The target is a bacterial protein containing a histidine phosphotransfer (HPt) domain, and the sequence used here may represent a single domain of it.

Target sequence: MEAINNLRSLGDEGDDTFLREIITIYLEDTPLRIADLKKSFHDGDKALFTRSAHTIKGSSANVGSSRVRSIAEQIEQRSKVEPIAGLADLIKELDQAYAEASKRLASYQV

The site is mostly helical, with a short stretch of loop. It combines nonpolar side chains, several acidic ones and a patch of small or polar residues. The binder is a 114-residue nanobody (VHH) that engages it through the framework and all three complementarity-determining regions (CDRs).

Starting design: DVQLQESGGGLVQAGGSLRLSCAASGSEFTIKIIGWWRQAPGKEREFVARIFRGEPIGLADSVKGRFTISIDSAENTLALQMNRLKPEDTAVYYCFAGTSNFYWGQGTQVTVSS

Predicted structure:
């Protein structure tokens, strides 16, 4: 709710177009970032893995996807201090959280 | 990582014109929204103009007819042409780029004297 109101405040008064543009970008881009996360997990590419989690965290905060943001933060933080091979369960949780968030946000899509 | 650098701000008398530029550099992320917001002293940051996916220019009602947003394809820069400036246009003008994340420039000061 607060994140959605913040996005509305960046648009013109009474105009949800900016909010809908941002939600559309999030719903289109986040599956690609999750795919990057999964590919980098399988490839052992720690730099891309950490960067992908970081991006998902920030974009999820912007649209108020709190569970996705929280899990992405955990993935990012742990990837900096332990081998990424141990993070498969968190990636699975991220998938589930994104599926829930995408359903909730779908009505905003342009 | 997108990095934004504004230029073109300054002091101008009411009725005058300024042209702001914003150069974007950084990683290969595709920019989906690019535009201008402004913040006057003691006020919240407010929308001025944007381009969404290279398509139609959004303009705040307060600047419609006076400001024009464009992309200079030769220099790969975002521009804001500001005509018939008023003292109430005085603000710091920020370039914004939206990918999946938000990127803001550091801002350029525009001061319109009466």
């Amino acid at each position: 709710m607060e994140a959605i109101n913040n996005l509305r405040s960046l648009g013109d008064e009474g105009d949800d177009t900016f909010l809908r543009e941002i939600i559309t970008i999030y719903l289109e881009d986040t599956p690609l970032r999750i795919a990057d996360l999964k590919k980098s997990f399988h490839d052992g590419d720690k730099a891309l893995f950490t960067r992908s989690a970081h991006t998902i965290k920030g974009s999820s905060a912007n649209v108020g996807s709190s569970r996705v943001r929280s899990i992405a933060e955990q993935i990012e933080q742990r990837s900096k201090v332990e081998p990424i091979a141990g993070l498969a369960d968190l990636i699975k949780e991220l998938d589930q959280a994104y599926a829930e968030a995408s359903k909730r946000l779908a009505s905003y899509q342009v | 990582d997108v990095q934004l650098q504004e230029s073109g701000g300054g002091l101008v008398q009411a009725g005058g014109s300024l042209r702001l530029s914003c150069a974007a550099s950084g990683s290969e992320f595709t920019i989906k929204i690019i535009g201008w917001w402004r913040q006057a002293p003691g006020k919240e940051r407010e929308f001025v103009a944007r381009i969404f996916r290279g398509e139609p220019i959004g303009l705040a009602d307060s600047v419609k007819g006076r400001f024009t947003i464009s992309i200079d394809s030769a220099e790969n820069t975002l521009a804001l042409q500001m005509n018939r400036l008023k003292p109430e246009d005085t603000a710091v003008y920020y370039c914004f780029a939206g990918t999946s994340n938000f990127y803001w420039g550091q801002g350029t000061q525009v001061t319109v004297s009466s």

Residues are numbered sequentially along each chain, not by an antibody convention. All structures and all changes in binding are predictions, not measurements. Each variant is made from, and compared with, the working design, meaning the best design up to that point.

## Variant 1: F52A

Binder F52, in CDR2, lies against target E21 and I25. All told, the F52A variant is predicted to bind the target more weakly. Alanine only grazes target E21, so the lost aromatic packing probably accounts for the decline. Binder E55 also comes close to the like-charged target E21, while binder F29 gains contact with target R33. F52 is retained.

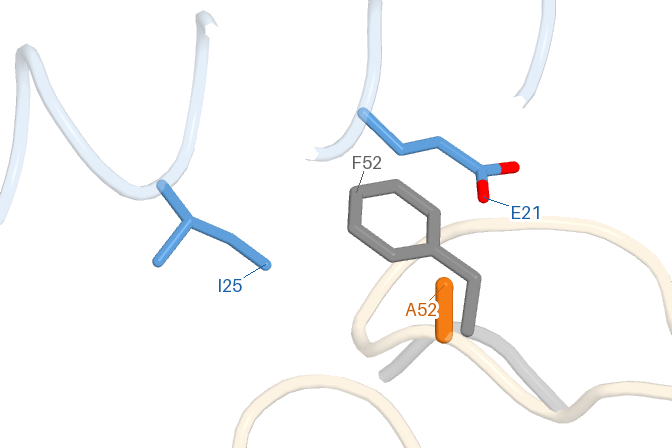
F52A is shown with target E21 and I25, with the old side chain in gray, the new one in orange and target residues in blue. The close-ups each come from a single predicted structure, whose polar contacts are dashed; some don't hold up in repeat predictions, and the text doesn't count them.

## Variant 2: R50T

Binder R50, also in CDR2, rests on target F18 and forms a salt bridge with target E21. According to the prediction, the R50T variant binds far worse than the working design. Its placement on the target is too uncertain for new contacts to be assigned. Short, uncharged threonine presumably replaces neither the reach nor the charge of arginine, and R50 stays.

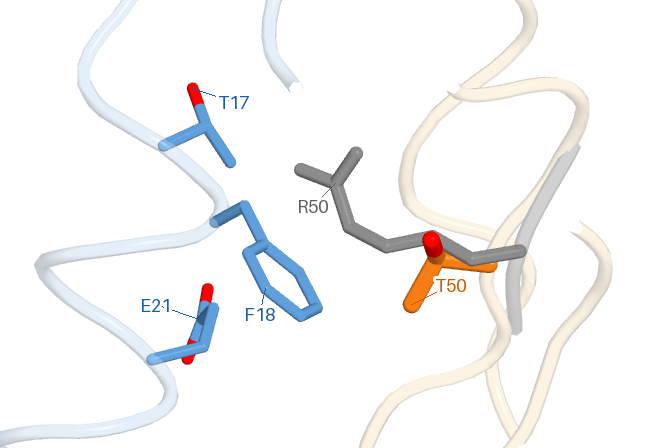
R50T is shown with target T17, F18 and E21.

## Variant 3: F102G

In CDR3, binder F102 sits against target L7, I22 and N62. Taken on its own, F102G appears to disfavor binding in the model. Glycine keeps only a marginal contact with target N62, and binder D61 loses its backbone hydrogen bond to target D12. New packing by binder F29 and F96 apparently cannot make up for the missing ring. The mutation is dropped.

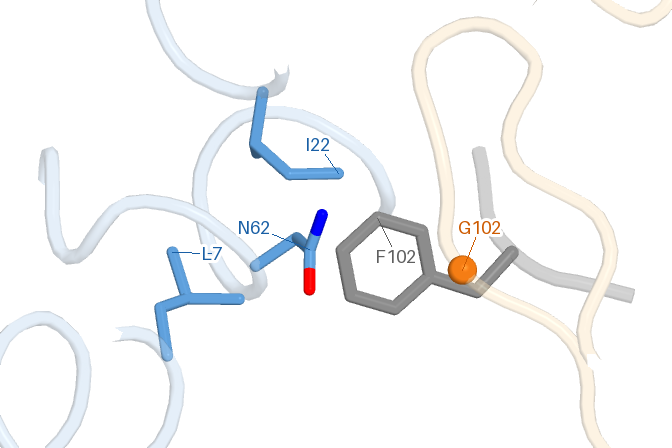
F102G is shown with target L7, I22 and N62.

## Variant 4: I33L

Binder I33, in CDR1, contacts target F18, E21, I22 and I25 along one helix. Relative to the working design, I33L gives about the same predicted binding. Leucine touches only target F18 and E21. Elsewhere, binder D61 loses its backbone hydrogen bond, binder K32 gains a salt bridge with target E28, and binder F29 meets target R33. These changes may roughly cancel, and I33 remains.

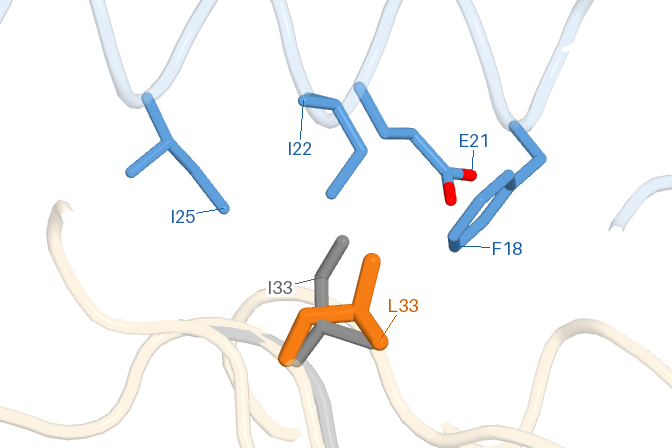
I33L is shown with target F18, E21, I22 and I25.

## Variant 5: I33F

I33F puts an aromatic ring where the same binder isoleucine meets target F18, E21, I22 and I25. Overall, this variant is expected to bind much more weakly. Phenylalanine contacts target F18 and I22, and binder S100 loses its packing against target D29. Leucine also gives up contacts without such a penalty, so the bulk and rigidity of the ring are the likelier cause. The mutation is discarded.

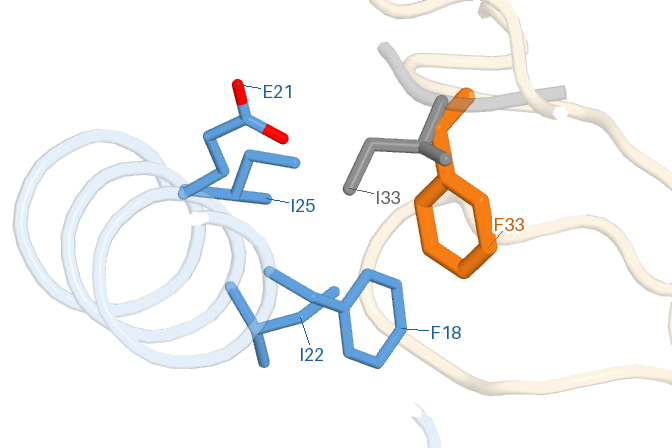
I33F is shown with target F18, E21, I22 and I25.

## Variant 6: I33M

I33M places an unbranched side chain at the binder position that touches target F18, E21, I22 and I25. The prediction has this variant binding much as the working design does. Methionine keeps all of these partners except I25, and its flexibility plausibly lets it fit where a ring fits poorly. The working design is unchanged.

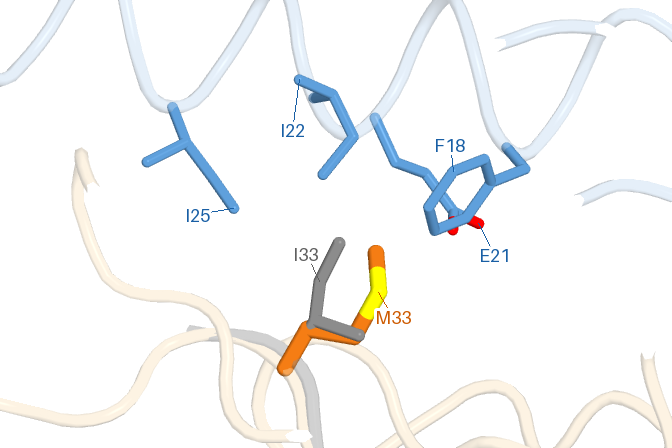
I33M is shown with target F18, E21, I22 and I25.

## Variant 7: N101Q

Binder N101, in CDR3, hydrogen-bonds to the backbone of target T55 and S59 and lies against target G58 and S59. By itself, N101Q appears neutral for computed binding. Glutamine loses the hydrogen bonds and only brushes target H54, T55, G58, S59 and N62. Those bonds may offer little net benefit, since an amide can also bond with water. The mutation is not adopted.

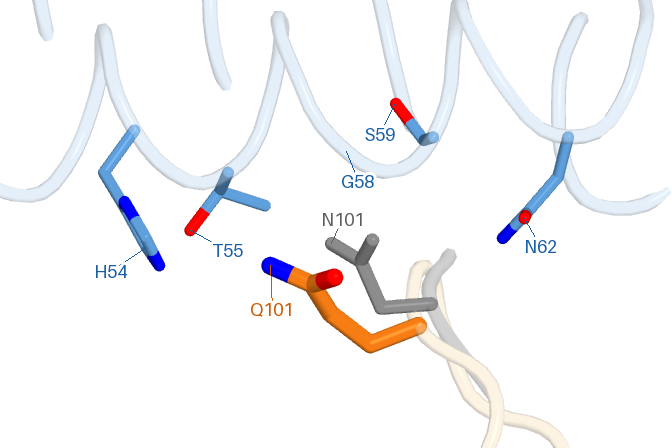
N101Q is shown with target H54, T55, G58, S59 and N62.

## Variant 8: G98A

Binder G98, in CDR3, makes no consistent contact with the target. Compared with the working design, G98A improves predicted binding. Alanine lightly touches target I22, and binder F29 gains packing against target R33. The methyl group may fill a small gap, or it may steady the loop, because alanine allows fewer backbone conformations than glycine. G98A enters the working design.

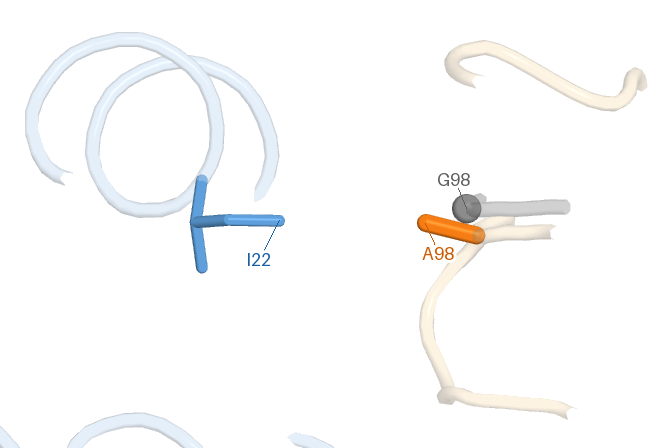
G98A is shown with target I22.

## Variant 9: I33F

I33F is now made alongside binder A98, in a design where I33 contacts target F18, I22 and I25. All told, the variant is predicted to bind far more weakly. The ring meets target F18 and E21. Although binder F96 gains contact with target I22, binder F47 loses its packing against target G11 and D12, as does binder R50 against target F18. This suggests that the ring disturbs the wider interface, and I33 is again retained.

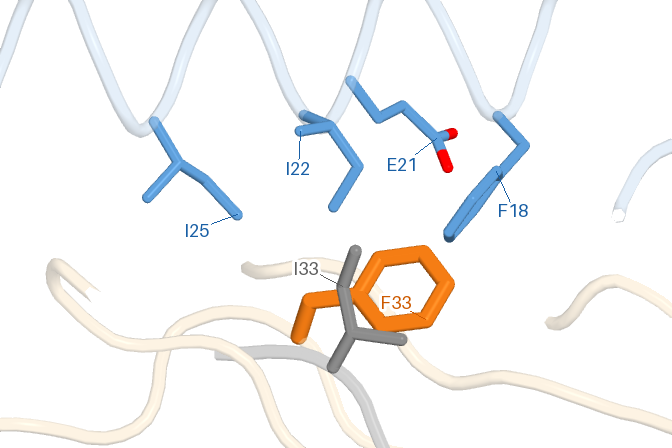
I33F is shown with target F18, E21, I22 and I25.

## Variant 10: T99F

Binder T99, in CDR3, makes only glancing contact with target I25. According to the prediction, T99F binds worse than the working design. Despite its size, phenylalanine still only grazes target I25. Binder I33 gains contact with target E21 and binder F47 loses contact with target G11, but these shifts do not clearly explain the result. T99 stays.

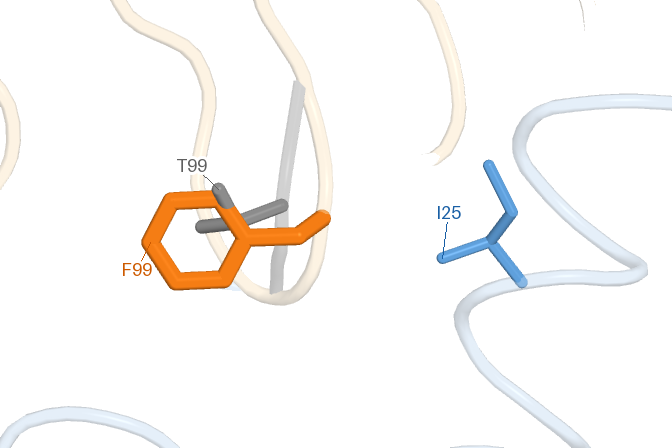
T99F is shown with target I25.

## Variant 11: R53Y

Binder R53, in CDR2, forms a salt bridge with target E28. Taken alone, R53Y appears to leave modelled binding about the same. Tyrosine hydrogen-bonds to target E28 and rests on target I25. Binder K32 gains a salt bridge with target D29, while binder F47 loses contact with target G11. One set of interactions seems to substitute for another, and the working design keeps R53.

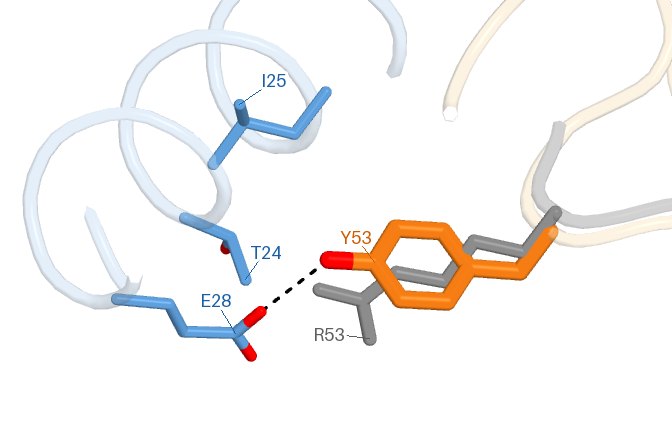
R53Y is shown with target T24, I25 and E28.

## Variant 12: F102G

With binder A98 present, F102G removes the CDR3 ring that contacts target L7, I22 and N62. Against the working design, predicted binding is weaker. Glycine again only skims target N62. Gains elsewhere, including a hydrogen bond from binder D1 to target H54, seem insufficient to replace the nonpolar packing. F102 is retained.

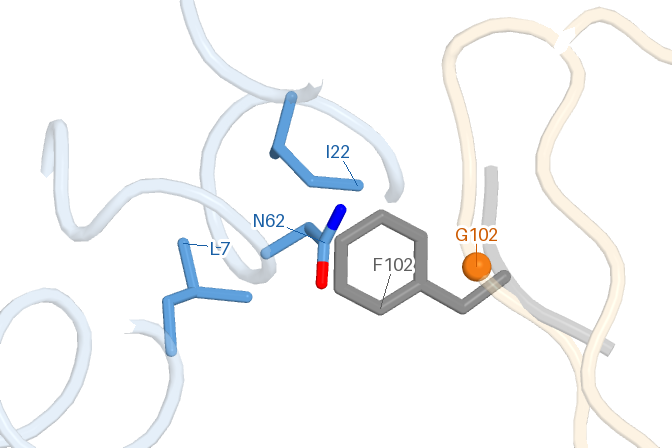
F102G is shown with target L7, I22 and N62.

## Variant 13: F102D

F102D introduces a carboxylate where binder F102 meets target L7, I22 and N62. On the whole, this variant is expected to bind much more weakly. No reliable arrangement of the complex emerges. The penalty exceeds that of glycine, plausibly because aspartate both removes the ring and brings a charge to a largely nonpolar surface. The mutation is discarded.

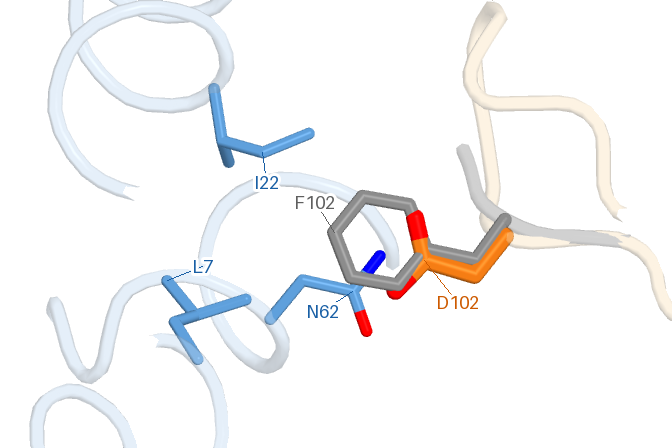
F102D, superimposed on the pose of the earlier design, is shown with target L7, I22 and N62.

## Variant 14: N101L

In the working design, CDR3 residue N101 lies against target G58 and hydrogen-bonds to the backbone of target S59. The prediction has N101L binding better than this design. Leucine gives up the hydrogen bond and settles against target T55, G58 and S59. These small residues likely leave a shallow surface that leucine can cover without the cost of stripping water from an amide. N101L joins G98A in the working design.

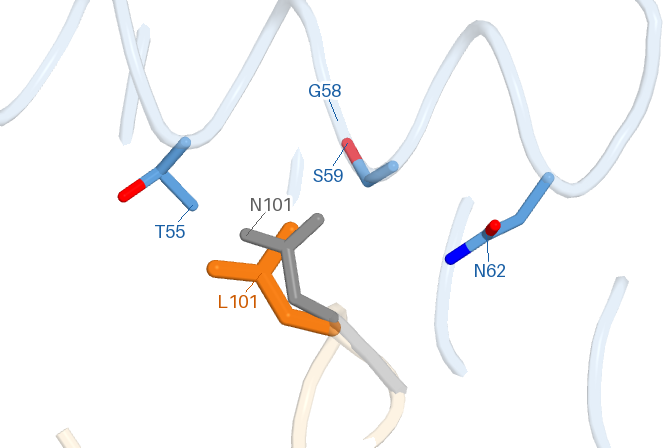
N101L is shown with target T55, G58, S59 and N62.

## Variant 15: I57H

Binder I57, in CDR2, scarcely reaches target E21. On its own, I57H appears neutral for predicted binding. Histidine both hydrogen-bonds to target E21 and lies against it. The added bond may merely repay the cost of displacing water, particularly as this glutamate already pairs with binder R50. I57 remains.

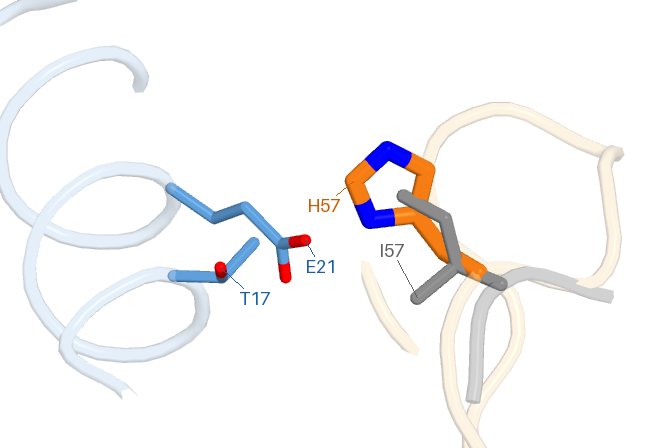
I57H is shown with target T17 and E21.

## Variant 16: S100A

Binder S100, in CDR3, touches target D29 and hydrogen-bonds to it. Set against the working design, S100A is roughly equivalent in computed binding. Alanine preserves the packing against target D29 without the hydrogen bond, suggesting that the hydroxyl contributes little. S100 is kept.

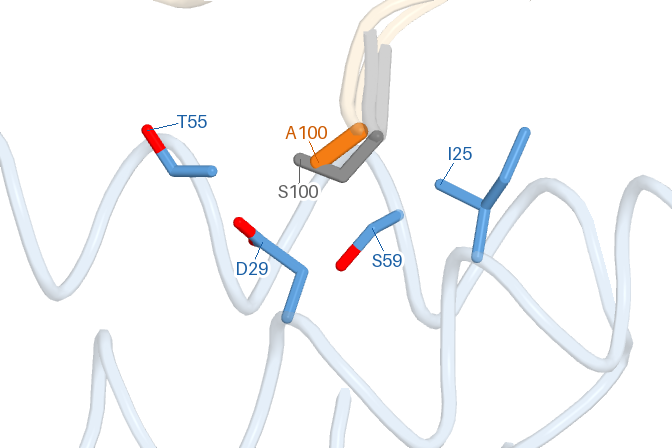
S100A is shown with target I25, D29, T55 and S59.

## The resulting design and its interface

The best design overall is G98A+N101L. It is predicted to bind far better than the starting design, and its interface is modelled with confidence.

Final design: DVQLQESGGGLVQAGGSLRLSCAASGSEFTIKIIGWWRQAPGKEREFVARIFRGEPIGLADSVKGRFTISIDSAENTLALQMNRLKPEDTAVYYCFAATSLFYWGQGTQVTVSS

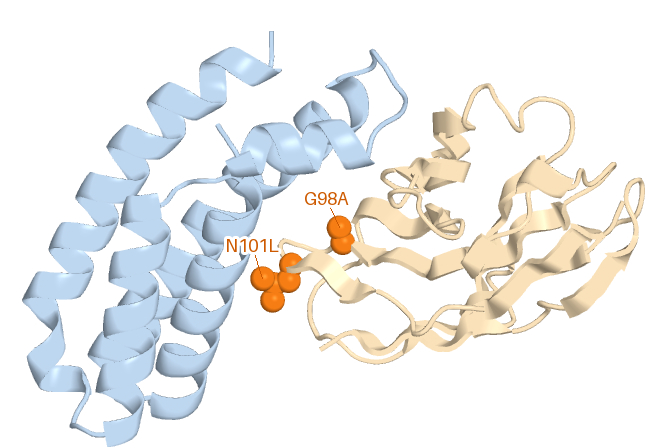
The whole final complex is shown with the target in pale blue, the binder in pale orange and the side chains changed by G98A+N101L as orange spheres.

The predictions favor a binder that covers the nonpolar surface of target L7, F18, I22 and I25 while pairing with target E21. Among the tested binder positions, this interface rests on aromatic rings at 52 and 102, arginine at 50, and a medium-sized nonpolar side chain at 33, where isoleucine, leucine and methionine perform similarly. Binder W37, F47, F96 and W104 extend the contact around target L10, G11, D12 and F18, although their contributions are untested.

In CDR3, the predictions prefer alanine to glycine at 98, and leucine to an amide at 101. They are largely indifferent to the hydrogen bond added at 57, the one removed at 100 and the exchange of arginine for tyrosine at 53. The binder changes they disfavor are alanine at 52, phenylalanine at 99 and glycine at 102, and most strongly phenylalanine at 33, threonine at 50 and aspartate at 102.